Interviewer: The target is a putative Pinch protein from Entamoeba, and the sequence here may be only one domain of it. Proteins of this family are built from LIM domains, small folds whose cysteines typically hold zinc. The binder is an antibody Fv, with a heavy chain variable domain (HC) and a light chain variable domain (LC).
Target sequence: MSEEVCYVCKKPFEDDEDPIEIMKGKYLVHEDCFVCAECGEPLEKYFMKDKKLMCKSCACPKCKVCGEAIEGKIIRVEEDRYHPDCFKCPECGTVIGTNDYKIRDGKVLCMACADKQ
Starting design, HC and LC: VH: DVQLQESGPSLVKPSQTLSLTCSVTGDTSRVPILSWIRKFPGNRLEYMGYVGPRDSTFYNPSLKSRISITRDTSKNQYYLDLNSVTTEDTATYYCANGRIGYWGQGTLVTVSA VL: DIVLTQSPATLSVTPGNSVSLSCRASQSIKDHLHWYQQKSHESPRLLIKYASDRESGIPSRFSGSGSGTDFTLSINSVETEDFGMYFCQQSKDWLLTFGGGTKLEIK

The predicted pose of the binder on its target:
């Protein structure tokens, strides 16, 4: 009889083990195998990146403004990444978020400030 | 905090097995994945592999017929065995916490007749 | 294997000046590029992970940039303690590979 195996170590589960389910039950993981494939940190919240089980620190880019990992929607400006709420026009302070913007002389501007120049 | 310290012989003869120990102190619950890396003369770095949870392993394909990475969780020790060494295995050997992260001090192993 | 090519091999600089070190990957590694510093008689020390994420305790004069295949480590206003070897490393593949290193030395 085939047995389900741990996604990480590829070994079966013992009768008294409570496997962790990931990907809506598609895969099972031993409790002690529930670690970041990159840095080894034990996981509470997991991310799947390139078939690797990862922690937030390893899987998520960091916001240029606040330094915290970005788990959801990401604003990408060249090499920089921002939370939508952190992506602000430096001239007027308005949150640009997912709205249009322009880059002038290496500075990001909201459309209102860009139009005044 | 976690501290890693490599230990073992500094001189090994060709055809023998190179055996090293990585001793882990501090919060050992934070080393579920332990890697071995070596640095050859001339500063070339080579990832050798790791041992992870439930003794799962990954080995560099170039070494897979010769390498074994194991652990003894009761002693908080991790082991590297490299079989059938040649002078080309002369290097400084490091253990490291995770695939990326914190490295030990390193230990120089010379393979010489 | 993913090959990382670092340039230049040696970089001579007077303290106070700024420098940039290059690492190029043979294929896209997205942001899975990390930078290590190794001073004489020390173990490698992780400086930057995931192209731009500076590790705790690393001075702000170190910064990383790039994605895909072209990556840069910048040191703004080099200090005497910064001299040594710098290695890039990729973790996109299970088999980790390292660049050949750049030696940063005093001019």
């Amino acid at each position: 009889m085939s047995e389900e195996v741990c996604y990480v170590c590829k070994k079966p589960f013992e009768d008294d083990e409570d496997p962790i389910e990931i990907m809506k039950g598609k895969y099972l993981v031993h409790e002690d195998c529930f670690v970041c494939a990159e840095c080894g940190e034990p996981l509470e919240k997991y991310f799947m990146k390139d078939k690797k089980l990862m922690c937030k620190s390893c899987a998520c880019p960091k916001c240029k403004v606040c330094g915290e990992a970005i788990e959801g929607k990401i604003i990408r400006v060249e090499e920089d990444r921002y939370h939508p709420d952190c992506f602000k026009c430096p001239e007027c302070g308005t949150v640009i978020g997912t709205n249009d913007y322009k880059i002038r002389d290496g500075k990001v501007l909201c459309m209102a400030c860009a139009d005044k120049q | 905090d976690v501290q890693l310290q490599e230990s073992g012989p500094s001189l090994v003869k060709p055809s023998q097995t190179l055996s090293l120990t990585c001793s882990v102190t501090g919060d050992t619950s934070r080393v579920p994945i332990l890697s071995w890396i070596r640095k050859f003369p001339g500063n070339r770095l080579e990832y050798m592999g790791y041992v992870g949870p439930r003794d799962s392993t990954f080995y560099n394909p170039s070494l897979k017929s010769r390498i074994s990475i194991t652990r003894d969780t009761s002693k908080n020790q991790y082991y590297l065995d490299l079989n059938s060494v040649t002078t080309e295995d002369t290097a400084t050997y490091y253990c490291a916490n995770g695939r990326i992260g914190y490295w030990g001090q390193g230990t120089l192993v010379t393979v010489s007749a | 294997d993913i090959v990382l090519t670092q340039s230049p091999a040696t970089l001579s600089v007077t303290p106070g000046n700024s420098v940039s070190l290059s690492c190029r990957a043979s294929q896209s590694i997205k942001d899975h590029l990390h930078w290590y510093q190794q001073k004489s008689h020390e173990s490698p020390r992780l400086l930057i992970k995931y192209a731009s994420d500076r590790e705790s305790g690393i001075p702000s004069r170190f910064s990383g940039s790039g994605s895909g295949t072209d990556f840069t480590l910048s040191i703004n206003s080099v200090e005497t303690e910064d001299f040594g070897m710098y290695f890039c490393q990729q973790s996109k593949d299970w088999l980790l590979t390292f660049g050949g290193g750049t030696k940063l030395e005093i001019k």
What does the site look like?

Designer: It is a mixed surface. Target Glu17, Asp32, Glu38 and Glu41 supply negative charge, Lys49, Lys52 and Lys62 supply positive charge, and Val35, Ala37, Gly40 and several cysteines lie between them. In the starting design, HC covers the stretch from Cys9 to Glu41, while LC sits mostly over Lys49 to Lys62. Residues are numbered sequentially along each chain, not by an antibody scheme. Both the structures and the outcomes we discuss are a prediction model's output, and no experiment has checked them.

Interviewer: Step 1 puts leucine in place of LC Ser91, in CDR-L3. What is the serine doing?

Designer: It hydrogen-bonds to target Glu38. The edit comes out behind in the prediction, so the working design stays as it is. Leu91 only grazes Glu38 and Lys52, and LC Tyr50 loses its own hydrogen bond to Glu38. Probably a greasy side chain is a poor partner for a charged glutamate.

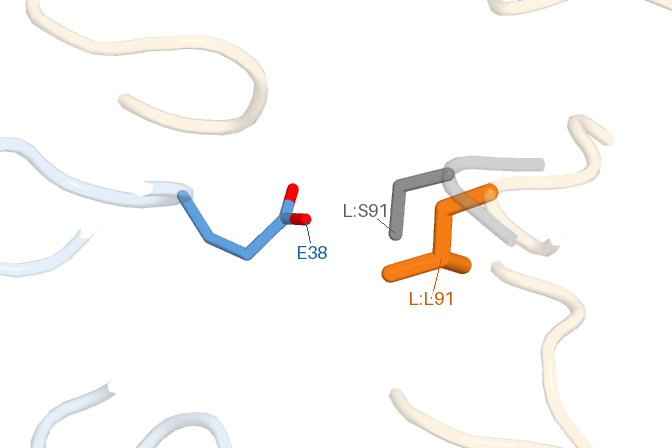
Leucine (orange) in place of LC Ser91 (gray), beside target Glu38 (blue). Only one of the repeated predictions is pictured each time, with dashes for its possible hydrogen bonds; the text goes by what most predictions agree on, which may be fewer bonds.

Interviewer: Step 2 moves to CDR-H2, with tyrosine in place of HC Arg54.

Designer: That arginine is busy. It forms salt bridges with target Glu17 and Asp32, hydrogen-bonds to His30, lies against Cys9 and Cys33, and bonds to Lys11 through its backbone. The edit comes out far behind in the prediction and is dropped. The model cannot place Tyr54 with confidence. A likely reason is that tyrosine has no positive charge to offer the two acids.

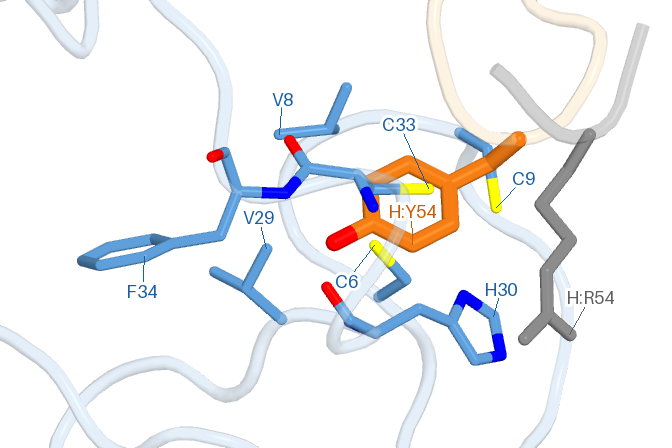
Tyrosine in place of HC Arg54, laid onto the earlier design's pose, near target Cys9, His30 and Cys33.

Interviewer: Step 3 is leucine in place of HC Arg99, in CDR-H3.

Designer: Arg99 pairs with target Glu38 twice, by a salt bridge and by a backbone-to-backbone hydrogen bond, though it also sits near the like-charged Lys52. Here too the edit lands far behind in the prediction, and the working design is unchanged. Leu99 has no reliable placement. Leucine cannot replace the charge pairing with Glu38, which presumably outweighs any relief near Lys52.

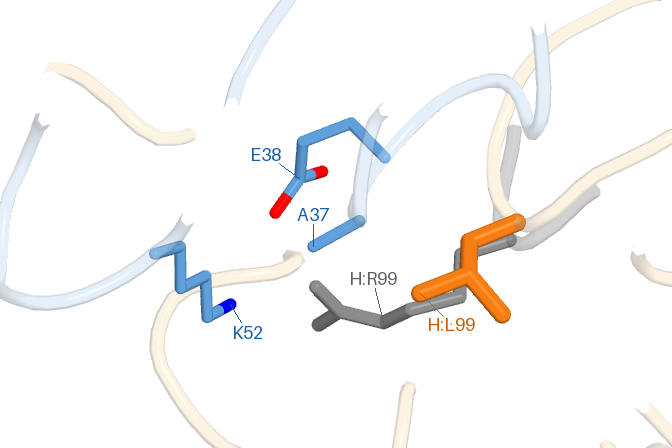
Leucine in place of HC Arg99, near target Ala37, Glu38 and Lys52.

Interviewer: Step 4 makes two edits, serine in place of HC Pro53 in CDR-H2 and serine in place of LC Asp53 in CDR-L2.

Designer: Pro53 rests on target Cys33, and Asp53 forms a salt bridge with Lys62. Together the edits come out behind in the prediction, so neither is kept. HC Ser53 stays against Cys33 and adds a side-chain hydrogen bond to the backbone of Asp32. LC Ser53 merely brushes Cys60, Pro61 and Lys62. The lost charge pair with Lys62 may contribute, but the step cannot say which edit matters.

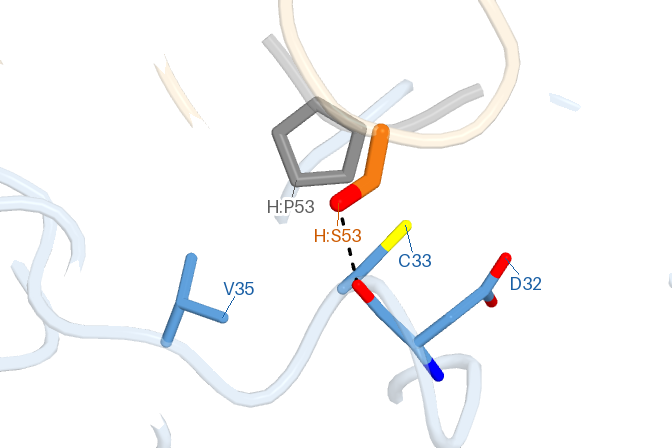
Serine in place of HC Pro53, near target Asp32, Cys33 and Val35.

Interviewer: Step 5 is another pair: alanine in place of HC Gly98 in CDR-H3, and aspartate in place of LC His32 in CDR-L1.

Designer: Gly98 has only slight contact with target Glu38 and Cys39, while His32 lies against Lys49. The pair comes out ahead in the prediction, and both edits carry forward. Ala98 now sits against Cys39, and Asp32 forms a salt bridge with Lys49, although it is close to the like-charged Asp50. Some contacts disappear, including LC Lys30's salt bridge with Asp50. The added methyl and the new charge pair are plausible reasons, but their shares are unknown.

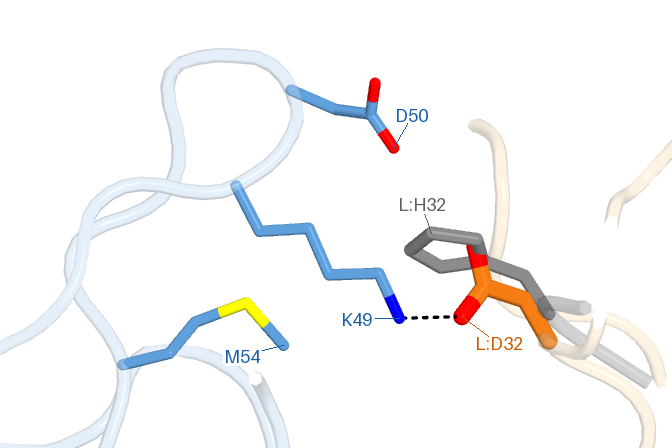
Aspartate in place of LC His32, near target Lys49 and Asp50.

Interviewer: Step 6 returns to that new LC Asp32 and puts proline in its place.

Designer: This removes the salt bridge with target Lys49 and the negative charge near Asp50. The result is level with the working design in the prediction, so Asp32 stays. Pro32 has only a glancing contact with Asp50. Perhaps losing the attraction and losing the repulsion roughly cancel.

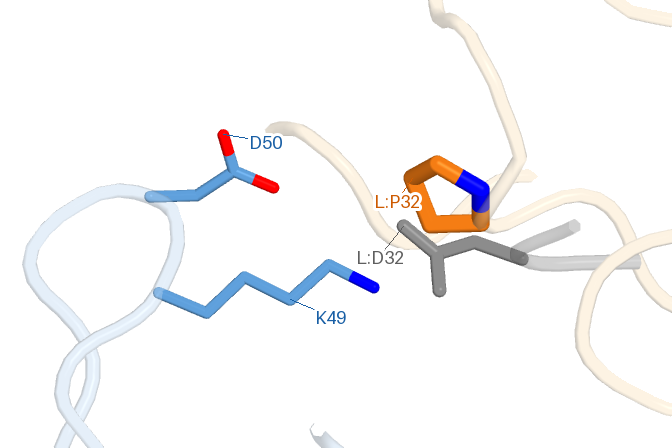
Proline in place of LC Asp32, near target Lys49 and Asp50.

Interviewer: Step 7 is glycine in place of HC Ile100, in CDR-H3.

Designer: Ile100 lies against target Glu38 and shares a backbone-to-backbone hydrogen bond with it. The edit comes out far behind in the prediction and is not kept. Gly100 holds no lasting contact, and neighbouring HC Arg99 loses its salt bridge with Glu38. Glycine has no side chain to rest on the target, which may loosen this part of the loop.

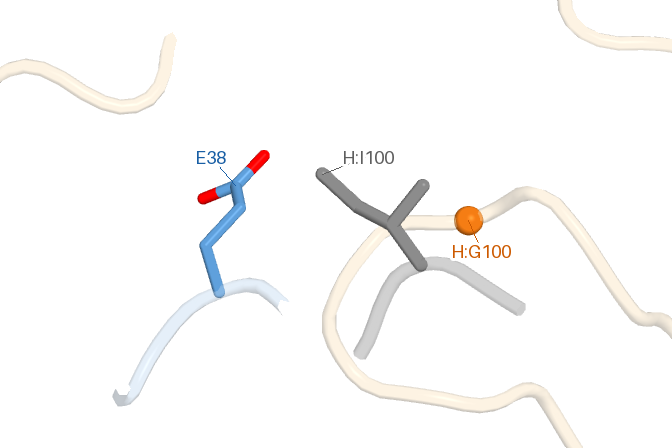
Glycine in place of HC Ile100, near target Glu38.

Interviewer: Step 8 goes back to HC Arg54, this time with lysine, which keeps the positive charge.

Designer: The arginine's contacts are as before, with target Glu17, Asp32 and His30 as its polar partners. Even so, lysine comes out far behind in the prediction, and Arg54 remains. The model finds no dependable position for Lys54. Charge alone seems insufficient; arginine's larger charged group can serve several partners at once.

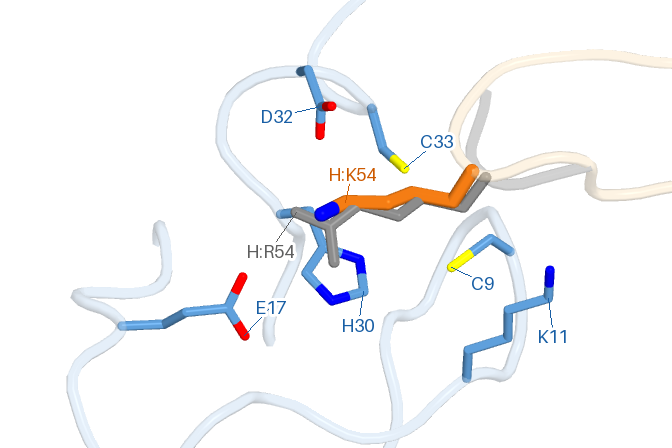
Lysine in place of HC Arg54, near target Glu17, His30 and Asp32.

Interviewer: Step 9 combines aspartate in place of HC Pro32, in CDR-H1, with leucine in place of LC Ser91 again.

Designer: Pro32 lies against target Val35 and Gly40, and Ser91 hydrogen-bonds to Glu38. The combination falls far behind in the prediction, so both edits are dropped. Neither new residue is placed confidently. Leucine at LC 91 already came out behind on its own in the earlier background. A charged aspartate beside Val35 may add to the harm, but that is not isolated.

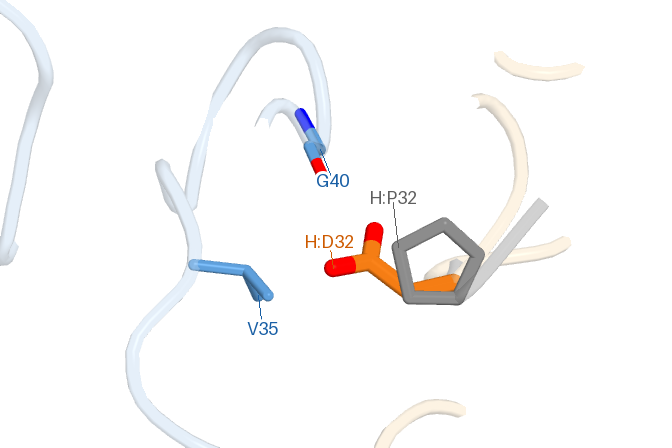
Aspartate in place of HC Pro32, laid onto the earlier design's pose, near target Val35 and Gly40.

Interviewer: Step 10 also has two edits, isoleucine in place of HC Arg54 and lysine in place of LC Asp53.

Designer: Arg54 still has its full set of contacts, and Asp53 now lies against target Lys62 without a listed salt bridge. The prediction puts the pair far behind, and the working design holds. Neither replacement has a trustworthy placement. Isoleucine cannot pair with Glu17 or Asp32, and lysine brings like charge towards Lys62. The two effects are not separated, though other edits at HC Arg54 fell just as far alone.

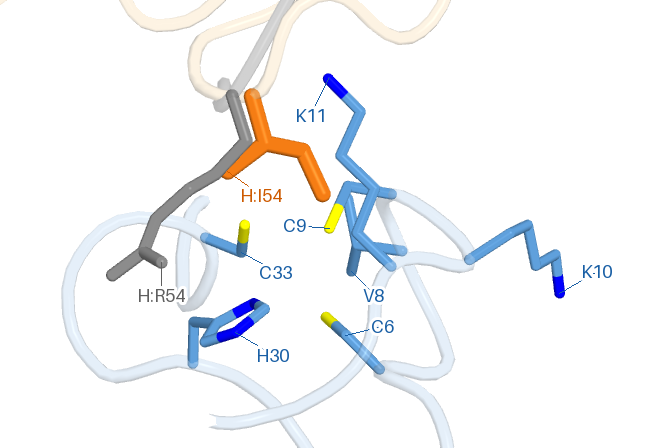
Isoleucine in place of HC Arg54, laid onto the earlier design's pose, near target Cys9, Lys11 and His30.

Interviewer: Step 11 puts methionine in place of HC Ala98.

Designer: Ala98 sits against target Cys39. Methionine comes out far behind in the prediction, so alanine stays. The model offers no confident position for Met98. Its longer side chain may simply be too big for the space.

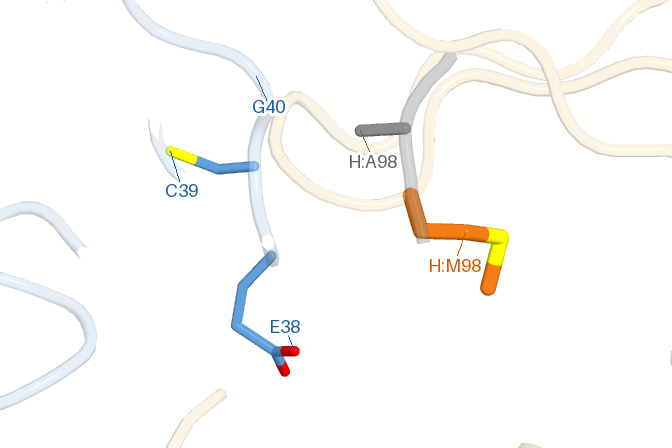
Methionine in place of HC Ala98, laid onto the earlier design's pose, near target Glu38, Cys39 and Gly40.

Interviewer: Step 12 is tyrosine in place of HC Ile33, in CDR-H1.

Designer: Ile33 lies against target Ala37. The edit comes out behind in the prediction and is not carried forward. Tyr33 still covers Ala37, and HC Pro53 gains contact with Val8. However, HC Ala98 leaves Cys39, and HC Ile100 loses its backbone hydrogen bond with Glu38. The bulkier ring may be displacing its neighbours.

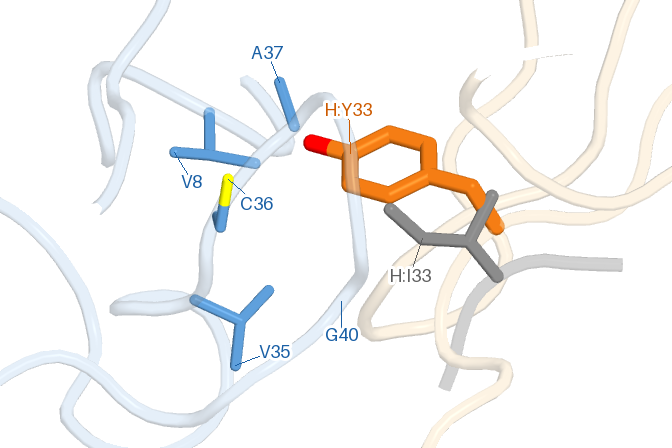
Tyrosine in place of HC Ile33, near target Val8, Ala37 and Gly40.

Interviewer: Step 13 is glutamate in place of LC Trp94, in CDR-L3.

Designer: Trp94 spreads over target Ala37 and Lys52. Its replacement comes out far behind in the prediction, so the tryptophan stays. Glu94 makes no stable contact, and LC Lys92 loses its backbone hydrogen bond to Lys52. An opposite charge near Lys52 apparently does not make up for the lost aromatic surface.

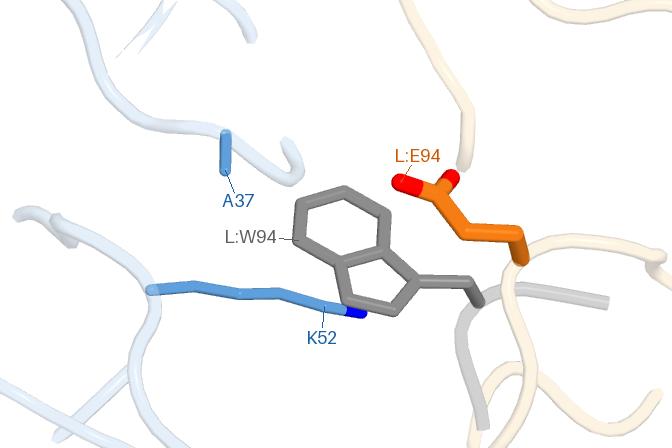
Glutamate in place of LC Trp94, near target Ala37 and Lys52.

Interviewer: Step 14 tries asparagine in place of LC Asp53, in CDR-L2.

Designer: Asp53 lies against target Lys62. The two versions come out level in the prediction, and the working design keeps aspartate. Asn53 stays against Lys62. It is nearly the same size as aspartate, which may matter more here than the charge.

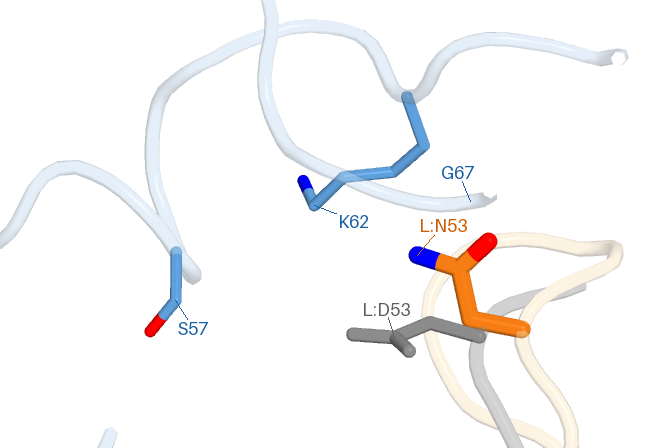
Asparagine in place of LC Asp53, near target Ser57 and Lys62.

Interviewer: Step 15 puts asparagine in place of HC Pro32, in CDR-H1.

Designer: The proline touches target Val35 and Gly40. This edit comes out ahead in the prediction and joins the working design. Asn32 keeps the contact with Val35, and its side chain hydrogen-bonds to the backbone of Gly40. LC Lys49 also regains a hydrogen bond to Ser57. A neutral polar side chain probably suits the exposed backbone here.

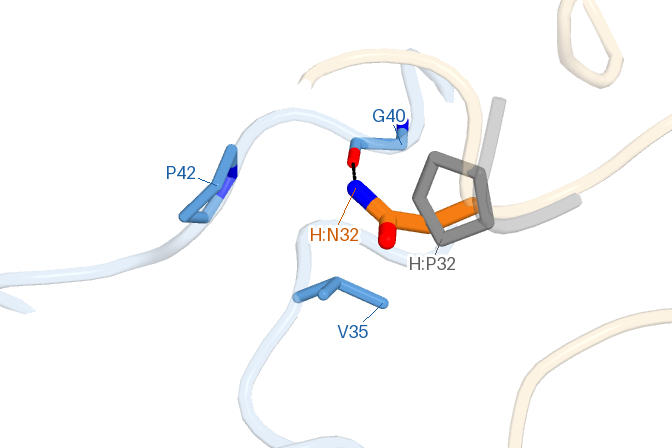
Asparagine in place of HC Pro32, near target Val35 and Gly40.

Interviewer: Step 16 is isoleucine in place of LC Tyr50, in CDR-L2.

Designer: Tyr50 hydrogen-bonds to target Glu38 and lies against Cys58. Isoleucine comes out ahead in the prediction and is carried forward. Ile50 gives up the bond to Glu38 but reaches Cys58, Cys60 and Pro61. Meanwhile, HC Arg99 gains a side-chain hydrogen bond to the backbone of Ala37. A compact greasy side chain probably fits this largely nonpolar patch better.

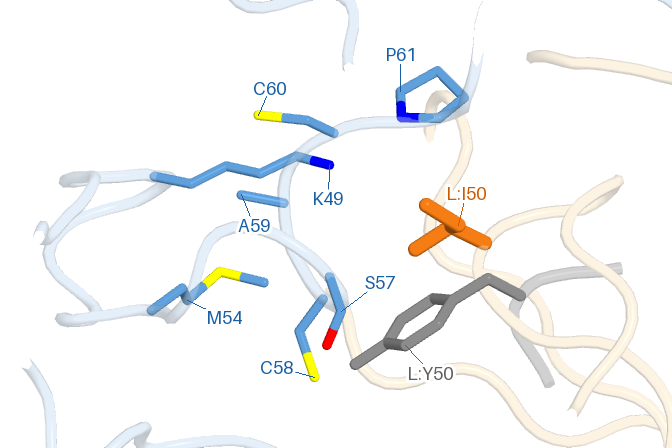
Isoleucine in place of LC Tyr50, near target Cys58, Cys60 and Pro61.

Interviewer: Where does the working design end up?

Designer: This last version is the best overall, and it comes out far ahead of the start in the prediction. It carries four changes: HC Asn32, HC Ala98, LC Asp32 and LC Ile50.
Final design, HC and LC: VH: DVQLQESGPSLVKPSQTLSLTCSVTGDTSRVNILSWIRKFPGNRLEYMGYVGPRDSTFYNPSLKSRISITRDTSKNQYYLDLNSVTTEDTATYYCANARIGYWGQGTLVTVSA VL: DIVLTQSPATLSVTPGNSVSLSCRASQSIKDDLHWYQQKSHESPRLLIKIASDRESGIPSRFSGSGSGTDFTLSINSVETEDFGMYFCQQSKDWLLTFGGGTKLEIK

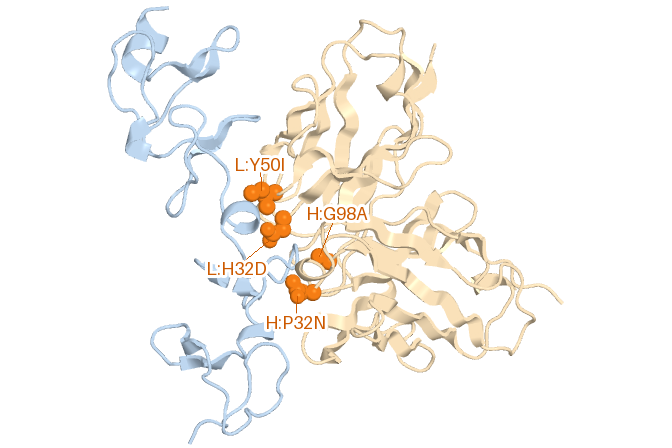
The whole final complex, with the target in pale blue, the binder in pale orange and the changed side chains as orange spheres.

Interviewer: So what does this target want from a binder?

Designer: The predictions favor arginine at HC 54, among target Glu17, His30 and Asp32; tyrosine and lysine each fail there alone, and isoleucine fails in a pair. They also favor arginine at HC 99, facing Glu38, with isoleucine beside it at HC 100 rather than glycine.

Around Val35 to Cys39, fit seems to count. HC 33 prefers isoleucine to tyrosine, and HC 98 accepts alanine but not methionine. HC 32 favors neutral, polar asparagine over proline; aspartate looks risky, though it was only tried alongside another edit.

On LC, position 94 wants tryptophan's broad surface, not glutamate's charge. Position 91 favors small, polar serine over leucine, and position 50 favors isoleucine against Cys58, Cys60 and Pro61. Positions 32 and 53 look more forgiving: proline matches aspartate at the first, and asparagine matches it at the second. Serine and lysine at LC 53 appeared only in losing pairs, so their own effects stay open.

In short, the predictions favor keeping the arginines that meet the acids, filling the nonpolar patches with side chains of the right size, and avoiding bulk where HC already sits close.